# Single changes in a minibinder against the splicing factor U2AF35

Our target was the 35 kDa subunit of the splicing factor U2AF, with this sequence: MAEYLASIFGTEKDKVNCSFYFKIGACRHGDRCSRLHNKPTFSQTIALLNIYRNPQNSSQSADGLRCAVSDVEMQEHYDEFFEEVFTEMEDKYGEVEEMNVCDNLGDHLVGNVYVKFRREEDAEKAMIDLNNRWFNGQPIHAELSPVTDFREACCRQYEMGECTRGGFCNFMHLKPISRELRRELYGRRLHAHVHTHTHRKREREREREIHY

And we began from this 94-residue minibinder: MIVYSKEELKEKLKKINELEELLKNEKEILEKLPAMELIYLLVEKFGLSPNRFMGSIEVDENGEIVDEDKAKKKIIKKAEKLVKKYKKYIEENQ

Co-folded model of the target and the binder:
């Protein structure tokens, strides 16, 4: 019994699990961490690694004088990114319960997008399929994430604009979408009506042809 | 765009160019379509995701669209924003 349990849990060789990886799905030490990063076999959540590129970092460097041009333009750019990814996930893989984008600068979280599907099966299918896909000329790197409760993974101080650890915080800095977009993506009655009608048309089109 | 290949990307960008021409030249005709038919056209002809337009429609308790003109304006505005986004991408990769 003891040997069987030890072989399953991997407790031999004096290794311990990384609590940050277990709780947050990411660790500031990355692959150099001396503790175990046990990737989940099953999860509702996938991580798309470093897929979001914050234009503020690029634009400010290029223009110098445009850093204050428009918070509205930055929000619109982010909202369009979020909507593009969100709608593709639902269109191809299944209902998305929650999606979050990290605004962190540390390598462990920078540009990561987390998609929590209603069903674990959809997350697994999405991960496998997305690793064969591309976004803006870059291959997508997707993996299962142990994170299912973002309230425990996120930085509460960042939400209030008070995080003193900055972009290298160990906890997720979740970038909000506009209220209008949130209502559009997570609205229930309107979503169901349009979805049913247009999905039947798309299914007939797919049966006759392969792509679009 | 999330795609399977560079060939798929080219096909989608071609459809975006066609949508741009339609929005420039036939906007008045588009504004005359019922909101659901406008969505169907955008989805079927241009391969856009129906999920992009679900938030543009408000329905009442019977499933009827509350304000057709408001819905159509939102749908067209989203299509125009999509074209603007990918037109910039096309220009940067030409």
């Amino acid at each position: 019994m003891a040997e069987y349990l030890a072989s399953i849990f991997g407790t031999e060789k004096d290794k311990v699990n990384c609590s940050f990886y277990f709780k947050i799905g990411a660790c500031r030490h990355g692959d150099r961490c001396s503790r175990l990063h046990n990737k989940p076999t099953f999860s509702q959540t996938i991580a798309l690694l470093n897929i979001y590129r914050n234009p503020q970092n690029s634009s400010q460097s290029a223009d110098g004088l445009r850093c204050a041009v428009s918070d509205v333009e930055m929000q619109e750019h982010y909202d369009e990114f979020f909507e593009e990814v969100f709608t593709e996930m639902e269109d191809k893989y299944g209902e998305v319960e929650e999606m979050n984008v990290c605004d962190n600068l540390g390598d462990h979280l920078v540009g990561n997008v987390y998609v929590k599907f209603r069903r674990e099966e959809d997350a697994e299918k999405a991960m496998i399929d997305l690793n064969n896909r591309w976004f803006n000329g870059q291959p997508i790197h997707a993996e299962l994430s142990p994170v299912t409760d973002f309230r425990e993974a996120c930085c509460r101080q960042y939400e209030m604009g008070e995080c003193t650890r900055g972009g290298f915080c160990n906890f997720m800095h979740l970038k909000p979408i506009s209220r209008e977009l949130r209502r559009e993506l997570y609205g229930r009655r309107l979503h169901a009506h349009v979805h049913t009608h247009t999905h039947r048309k798309r299914e007939r089109e797919r049966e006759r042809e392969i792509h679009y | 765009m999330i795609v399977y290949s560079k060939e798929e990307l080219k096909e989608k960008l071609k459809k975006i160019n066609e949508l741009e021409e339609l929005l420039k030249n036939e906007k008045e005709i588009l504004e005359k379509l019922p909101a659901m038919e406008l969505i169907y056209l955008l989805v079927e002809k241009f391969g856009l995701s129906p999920n992009r337009f679900m938030g543009s429609i408000e329905v009442d308790e019977n499933g009827e669209i509350v304000d057709e003109d408001k819905a159509k304006k939102k749908i067209i505005k989203k299509a125009e924003k999509l074209v603007k986004k990918y037109k910039k991408y096309i220009e940067e990769n030409q």

Every structure and outcome you will hear about was computed, and no binding was measured in the laboratory.

Let us start with the site. The target offered an acidic helix carrying E80, E83, E84 and E88, and a loop running from R133 to I140. Further along its chain came more glutamates, including E180 and E184, and a stretch rich in arginine and histidine.

In the starting model, the binder's N-terminal residues lay along the target loop, while its third and fourth helices faced the acidic helix. Each mutant was compared with the best design up to that point, which I will call the parent sequence.

## 1. K81R

First, a note on K81R: predicted binding went up. Position 81 sat on the binder's fourth helix, where the lysine only grazed the target's E80, and the arginine did no more. Elsewhere, the binder's M54, I57 and V59 lost their packing against the target's H195, V194 and H193, respectively.

Arginine spreads its charge over a broad group that pairs well with carboxylates, so it may have suited this acidic neighbourhood, but the contacts did not account for the gain. K81R was carried into the parent sequence.

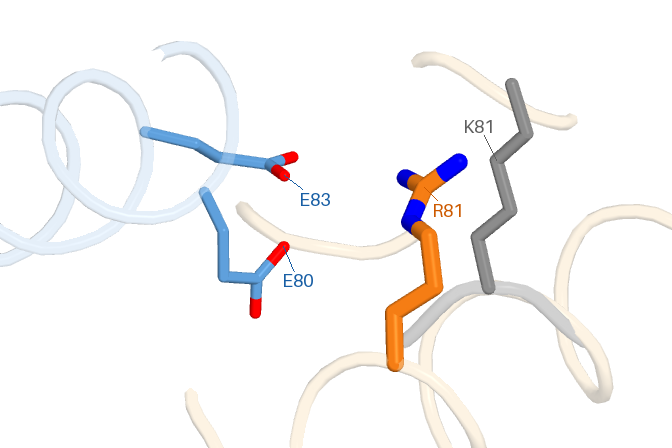
K81R near the target's E80 and E83, with the old side chain in gray, the new one in orange and target residues in blue. Dashes in these pictures mark polar contacts in a single prediction; some don't hold up in repeat predictions, and the text doesn't count them.

## 2. R52S

After R52S, the predicted interface was far less stable. In the parent sequence, R52 reached from the binder's third helix to form salt bridges with the target's E80 and E83. With serine there, the binder could no longer be placed reliably on the target.

Serine is tiny, and a reasonable inference is that it left this part of the acidic helix uncovered. We kept the arginine.

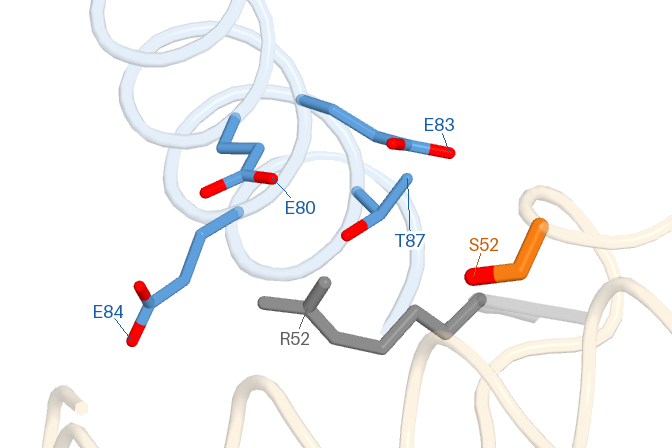
R52S with the target's E80, E83, E84 and T87.

## 3. S5G

For predicted binding, S5G was detrimental. The serine, in the binder's N-terminal loop, brushed the target's W134, whereas the glycine made no lasting contact. The binder's M1 lost its backbone-to-backbone hydrogen bond with the target's N136, Y86 lost its hydrogen bond to E84, and K74 lost its salt bridge with E180.

New hydrogen bonds did form, from the binder's N51 to H195 and from K85 to the backbone of E80, but the binder's K12 also came close to the like-charged R133. Glycine's flexibility may have loosened the N-terminal segment. The serine stayed.

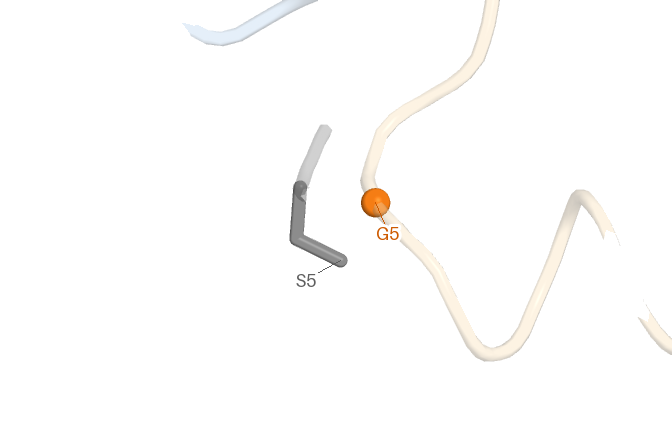
S5G, with no target residue near enough to be drawn.

## 4. M54I

M54I rendered the binder far less sticky in the prediction. The methionine, on the third helix, had no consistent contact with the target in the parent sequence, yet the isoleucine mutant gave no dependable model of the complex.

So we cannot blame a lost contact. Isoleucine branches close to the backbone and is less comfortable in a helix than methionine, so it may have disturbed the binder's own shape. The change was dropped.

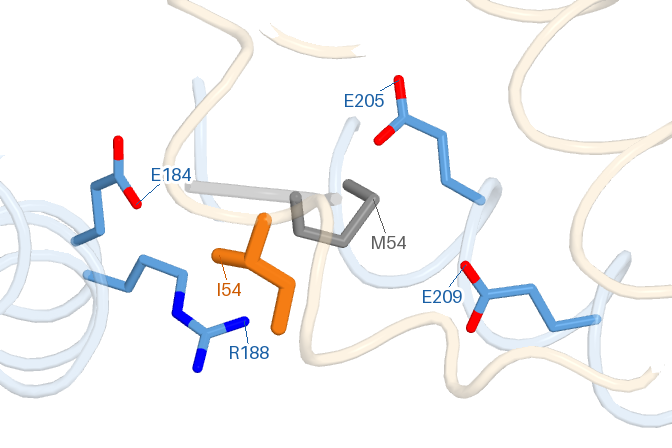
M54I, laid onto the earlier design's pose, with the target's E184, R188, E205 and E209.

## 5. V3K

The V3K mutant was predicted to bind the target far worse. The backbone of V3, in the N-terminal loop, had been hydrogen-bonded to the backbone of the target's W134. With lysine, no trustworthy binding arrangement emerged.

How could a side chain upset a backbone bond? Valine favors the extended conformation that such pairing uses, while lysine is long and flexible and would bring a positive charge near the target's R133. Either difference might have mattered. We stayed with valine.

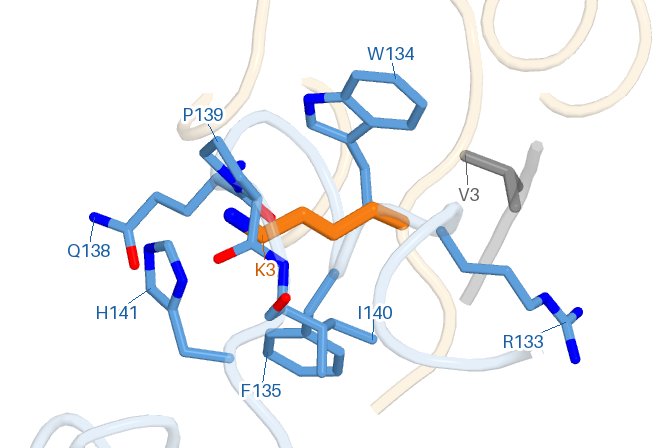
V3K, laid onto the earlier design's pose, with the target's R133, W134, F135, Q138, P139, I140 and H141.

## 6. V3I

On V3I, the computed verdict was an impaired binder. Isoleucine preserved the backbone bond to the target's W134, and the binder's Y40 gained a hydrogen bond to H197. However, M1 lost its backbone pairing with the target's N136, R52 its salt bridge with E80, and Y86 its hydrogen bond to E84.

Perhaps even one extra carbon nudged the segment out of place. Together with the lysine result, this suggested a preference for a compact, branched side chain, and valine remained.

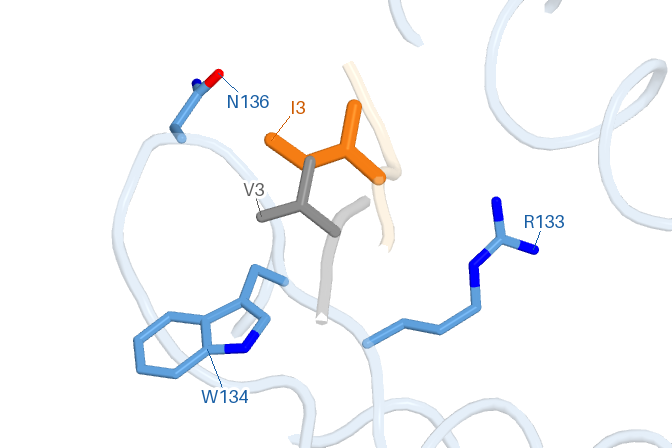
V3I beside the target's R133, W134 and N136.

## 7. I57L

With I57L, predicted binding went up. This position lay in the binder loop after the third helix. The isoleucine had no persistent contact with the target in the parent sequence, and the leucine made only glancing contact with the target's H191.

That is too little to explain the result. Moving the branch point away from the backbone may have let the loop settle more comfortably. I57L joined K81R in the parent sequence.

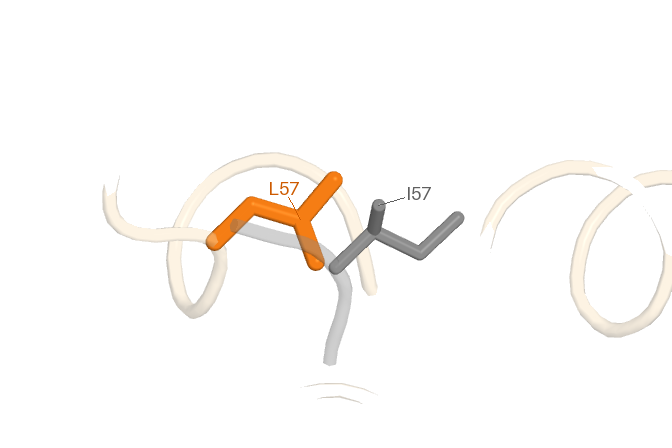
I57L, with no target residue within drawing distance.

## 8. R52F

The modelled interface after R52F was far more stable. The arginine's salt bridges with the target's E80 and E83 gave way to a phenylalanine ring packed against E83 and E84. Next door, the binder's P50 gained packing against the target's D91 and A192, and N51 gained a backbone hydrogen bond to D91. The binder's K85 stopped packing against E80.

Remember that glutamate has a short hydrocarbon stalk beneath its charge, and a ring can lie on that. Set beside R52S, this suggested that position 52 needed enough bulk to cover the helix and could do without a charge. R52F was carried forward.

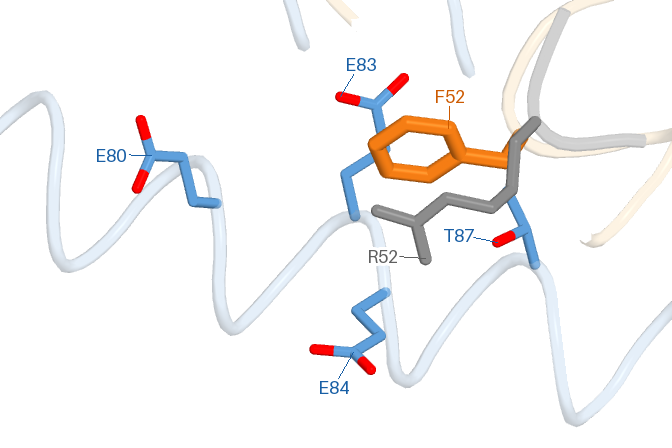
R52F with the target's E80, E83, E84 and T87.

## 9. S49V

For predicted binding, S49V was roughly neutral. Just ahead of the binder's third helix, the serine had hydrogen-bonded to the target's D91. Valine instead packed against T87, E88 and D91, while the binder's N51 lost its hydrogen bonds and packing with D91. Further away, the binder's Y40 picked up packing with H199, and Y86 a hydrogen bond to N136.

It looked like an even trade of polar contacts for packing, and the parent sequence kept its serine.

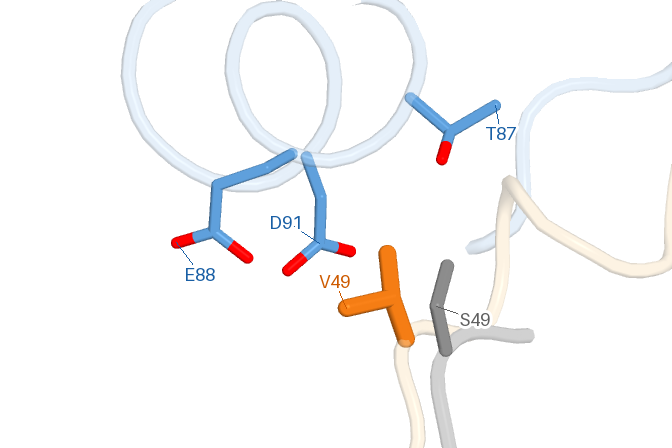
S49V next to the target's T87, E88 and D91.

## 10. K78H

K78H left the modelled binder far less sticky toward the target. From the fourth helix, the lysine had packed against the target's E83 and formed salt bridges with E83 and E184. Histidine managed only a hydrogen bond to E83, and the binder shifted on the target.

The binder's I2, F52 and K85 found new packing against F135, T87 and E80, but M1 lost its backbone pairing with N136, L9 its packing with N136, and P50 its packing with D91. Histidine is shorter and mostly uncharged at neutral pH, so it probably could not tie these separate acidic regions together. We retained the lysine.

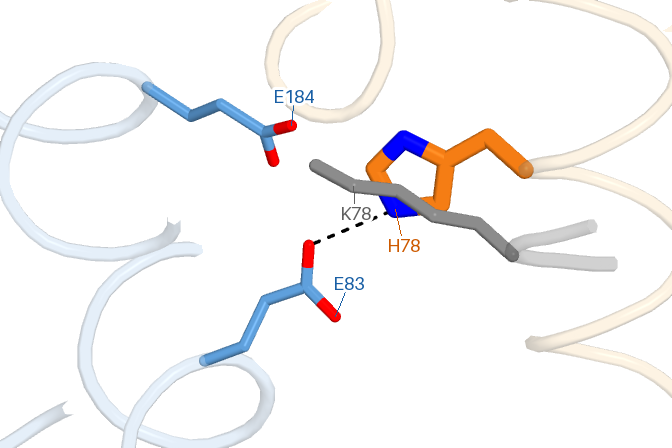
K78H with the target's E83 and E184.

## 11. E61Q

The E61Q mutant was expected to bind about as well as the parent sequence. In this binder loop, glutamate and glutamine alike only skimmed the target's R188, although the binder's P50 lost its packing against A192.

You might expect a negative charge near an arginine to matter, but so faint a contact apparently contributed little. The change was not adopted.

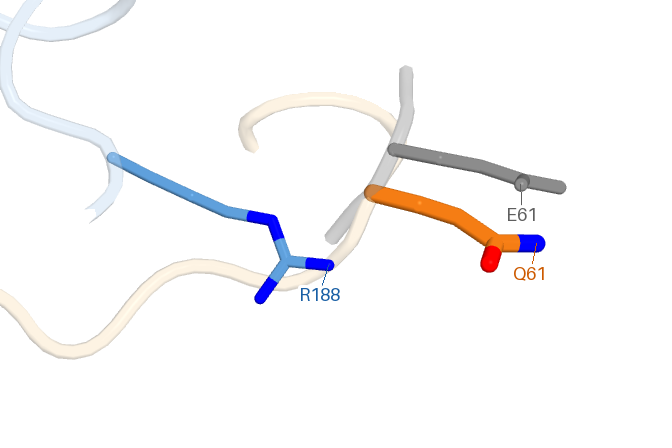
E61Q near the target's R188.

## 12. Y89Q

For Y89Q, the predicted verdict was an essentially equivalent binder. The tyrosine, late in the fourth helix, had packed against the target's N136, and glutamine kept no regular contact. The binder's M1 also lost its backbone hydrogen bonds to N136, and L9 its packing there. Meanwhile, I2 gained packing against the target's F135, and F52 against T87.

Either the contacts around N136 were dispensable, or the new packing made up for them. The tyrosine stayed in place.

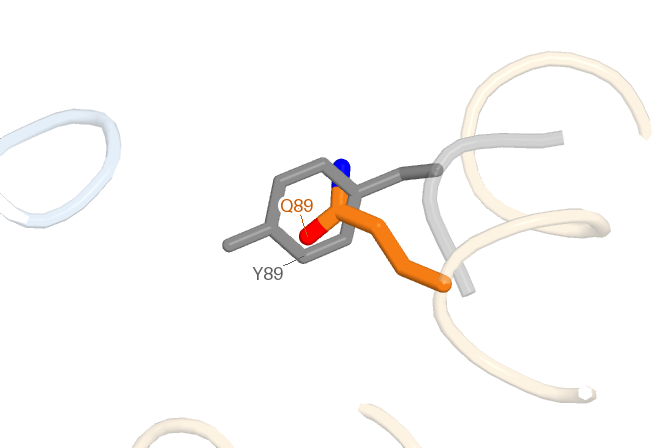
Y89Q, with the old binder laid onto the new pose and no target residue close enough to be drawn.

## 13. V59K

With V59K, predicted binding stayed about where it was. The valine, in a binder loop, had packed against the target's R188, R189 and L190, while lysine held no stable contact. The binder's P50 and N51 also let go of A192, and M54 of L190.

A lysine would hardly be drawn to those arginines, yet losing this patch made little difference, which suggested that it was peripheral. The parent sequence was unchanged.

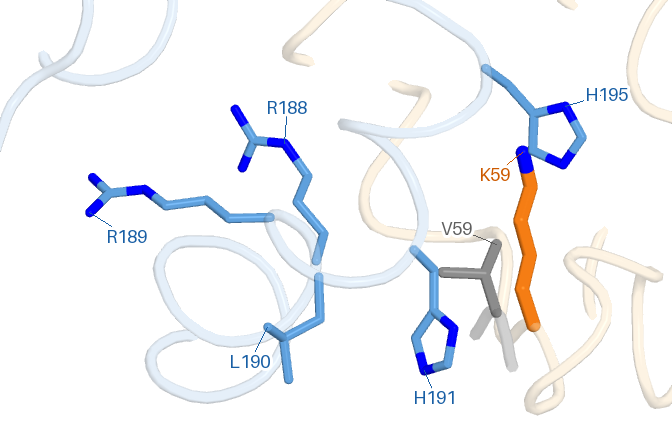
V59K with the target's R188, R189, L190, H191 and H195.

## 14. I2Y

After I2Y, the computed interface was far less stable. The binder's I2 had packed among the target's E88, R133 and I140, with a backbone hydrogen bond to R133. Tyrosine touched those residues and also E84, V85, M89 and F135, but the hydrogen bond was gone.

The binder's Y4, L9 and R81 lost packing against K92, N136 and E76, although Y40 and F52 gained some against H199 and T87. The larger, polar-tipped ring probably fitted this niche poorly and displaced the backbone, a reminder that touching more residues need not help. We kept the isoleucine.

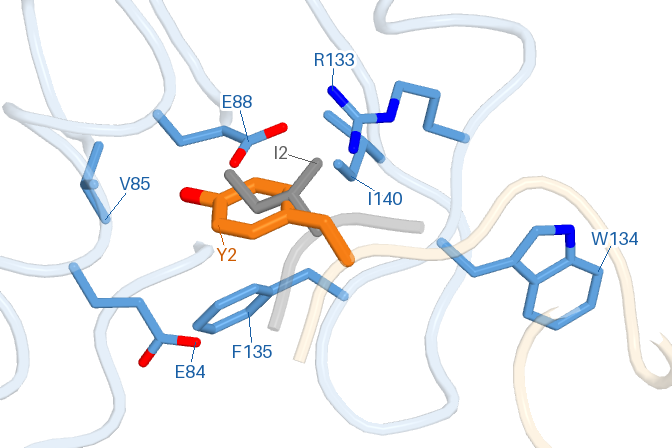
I2Y among the target's E84, V85, E88, R133, W134, F135 and I140.

## 15. E61F

For predicted binding, E61F was about neutral. The phenylalanine, like the glutamate before it, made only marginal contact with the target's R188. An aromatic ring can stack on an arginine, but no such pairing appeared.

With acidic, neutral polar and aromatic side chains all faring alike, this loop position seemed to lie at the fringe of the interface. The change was set aside.

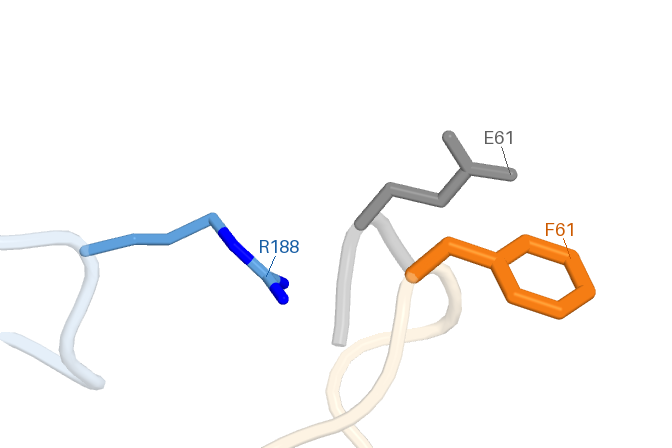
E61F near the target's R188.

## What this target wants from a binder

The best design overall carried R52F+I57L+K81R, and its sequence was: MIVYSKEELKEKLKKINELEELLKNEKEILEKLPAMELIYLLVEKFGLSPNFFMGSLEVDENGEIVDEDKAKKKIIKKAERLVKKYKKYIEENQ

It was predicted to bind far better than the starting design, and its interface was modelled with confidence.

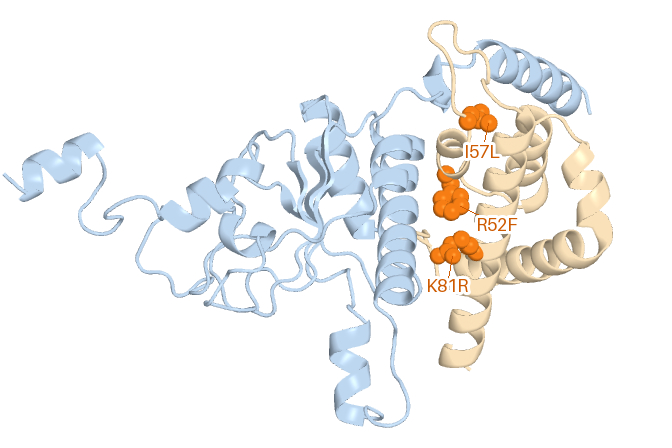
The final complex, with the target in pale blue, the binder in pale orange and the side chains that differ from the start as orange spheres.

So what should you take home? At the binder's N-terminus, the predictions favored a segment hydrogen-bonded through its backbone to the target's R133 and W134. That meant isoleucine at position 2, compact valine at 3 and serine rather than glycine at 5.

Against the target's acidic helix, they favored both packing and charge. The binder's F52 covered E83 and E84, K78 linked E83 to E184, and in the final model R81 formed salt bridges with E76 and E80. They also preferred methionine at 54 and leucine at 57, for reasons the contacts left unclear. Binder positions 49, 59, 61 and 89 tolerated the changes tried.

Finally, the predictions argued against a bulky ring at position 2, a larger or charged side chain at 3, a tiny one at 52, isoleucine at 54, and giving up the long, positively charged side chain at 78.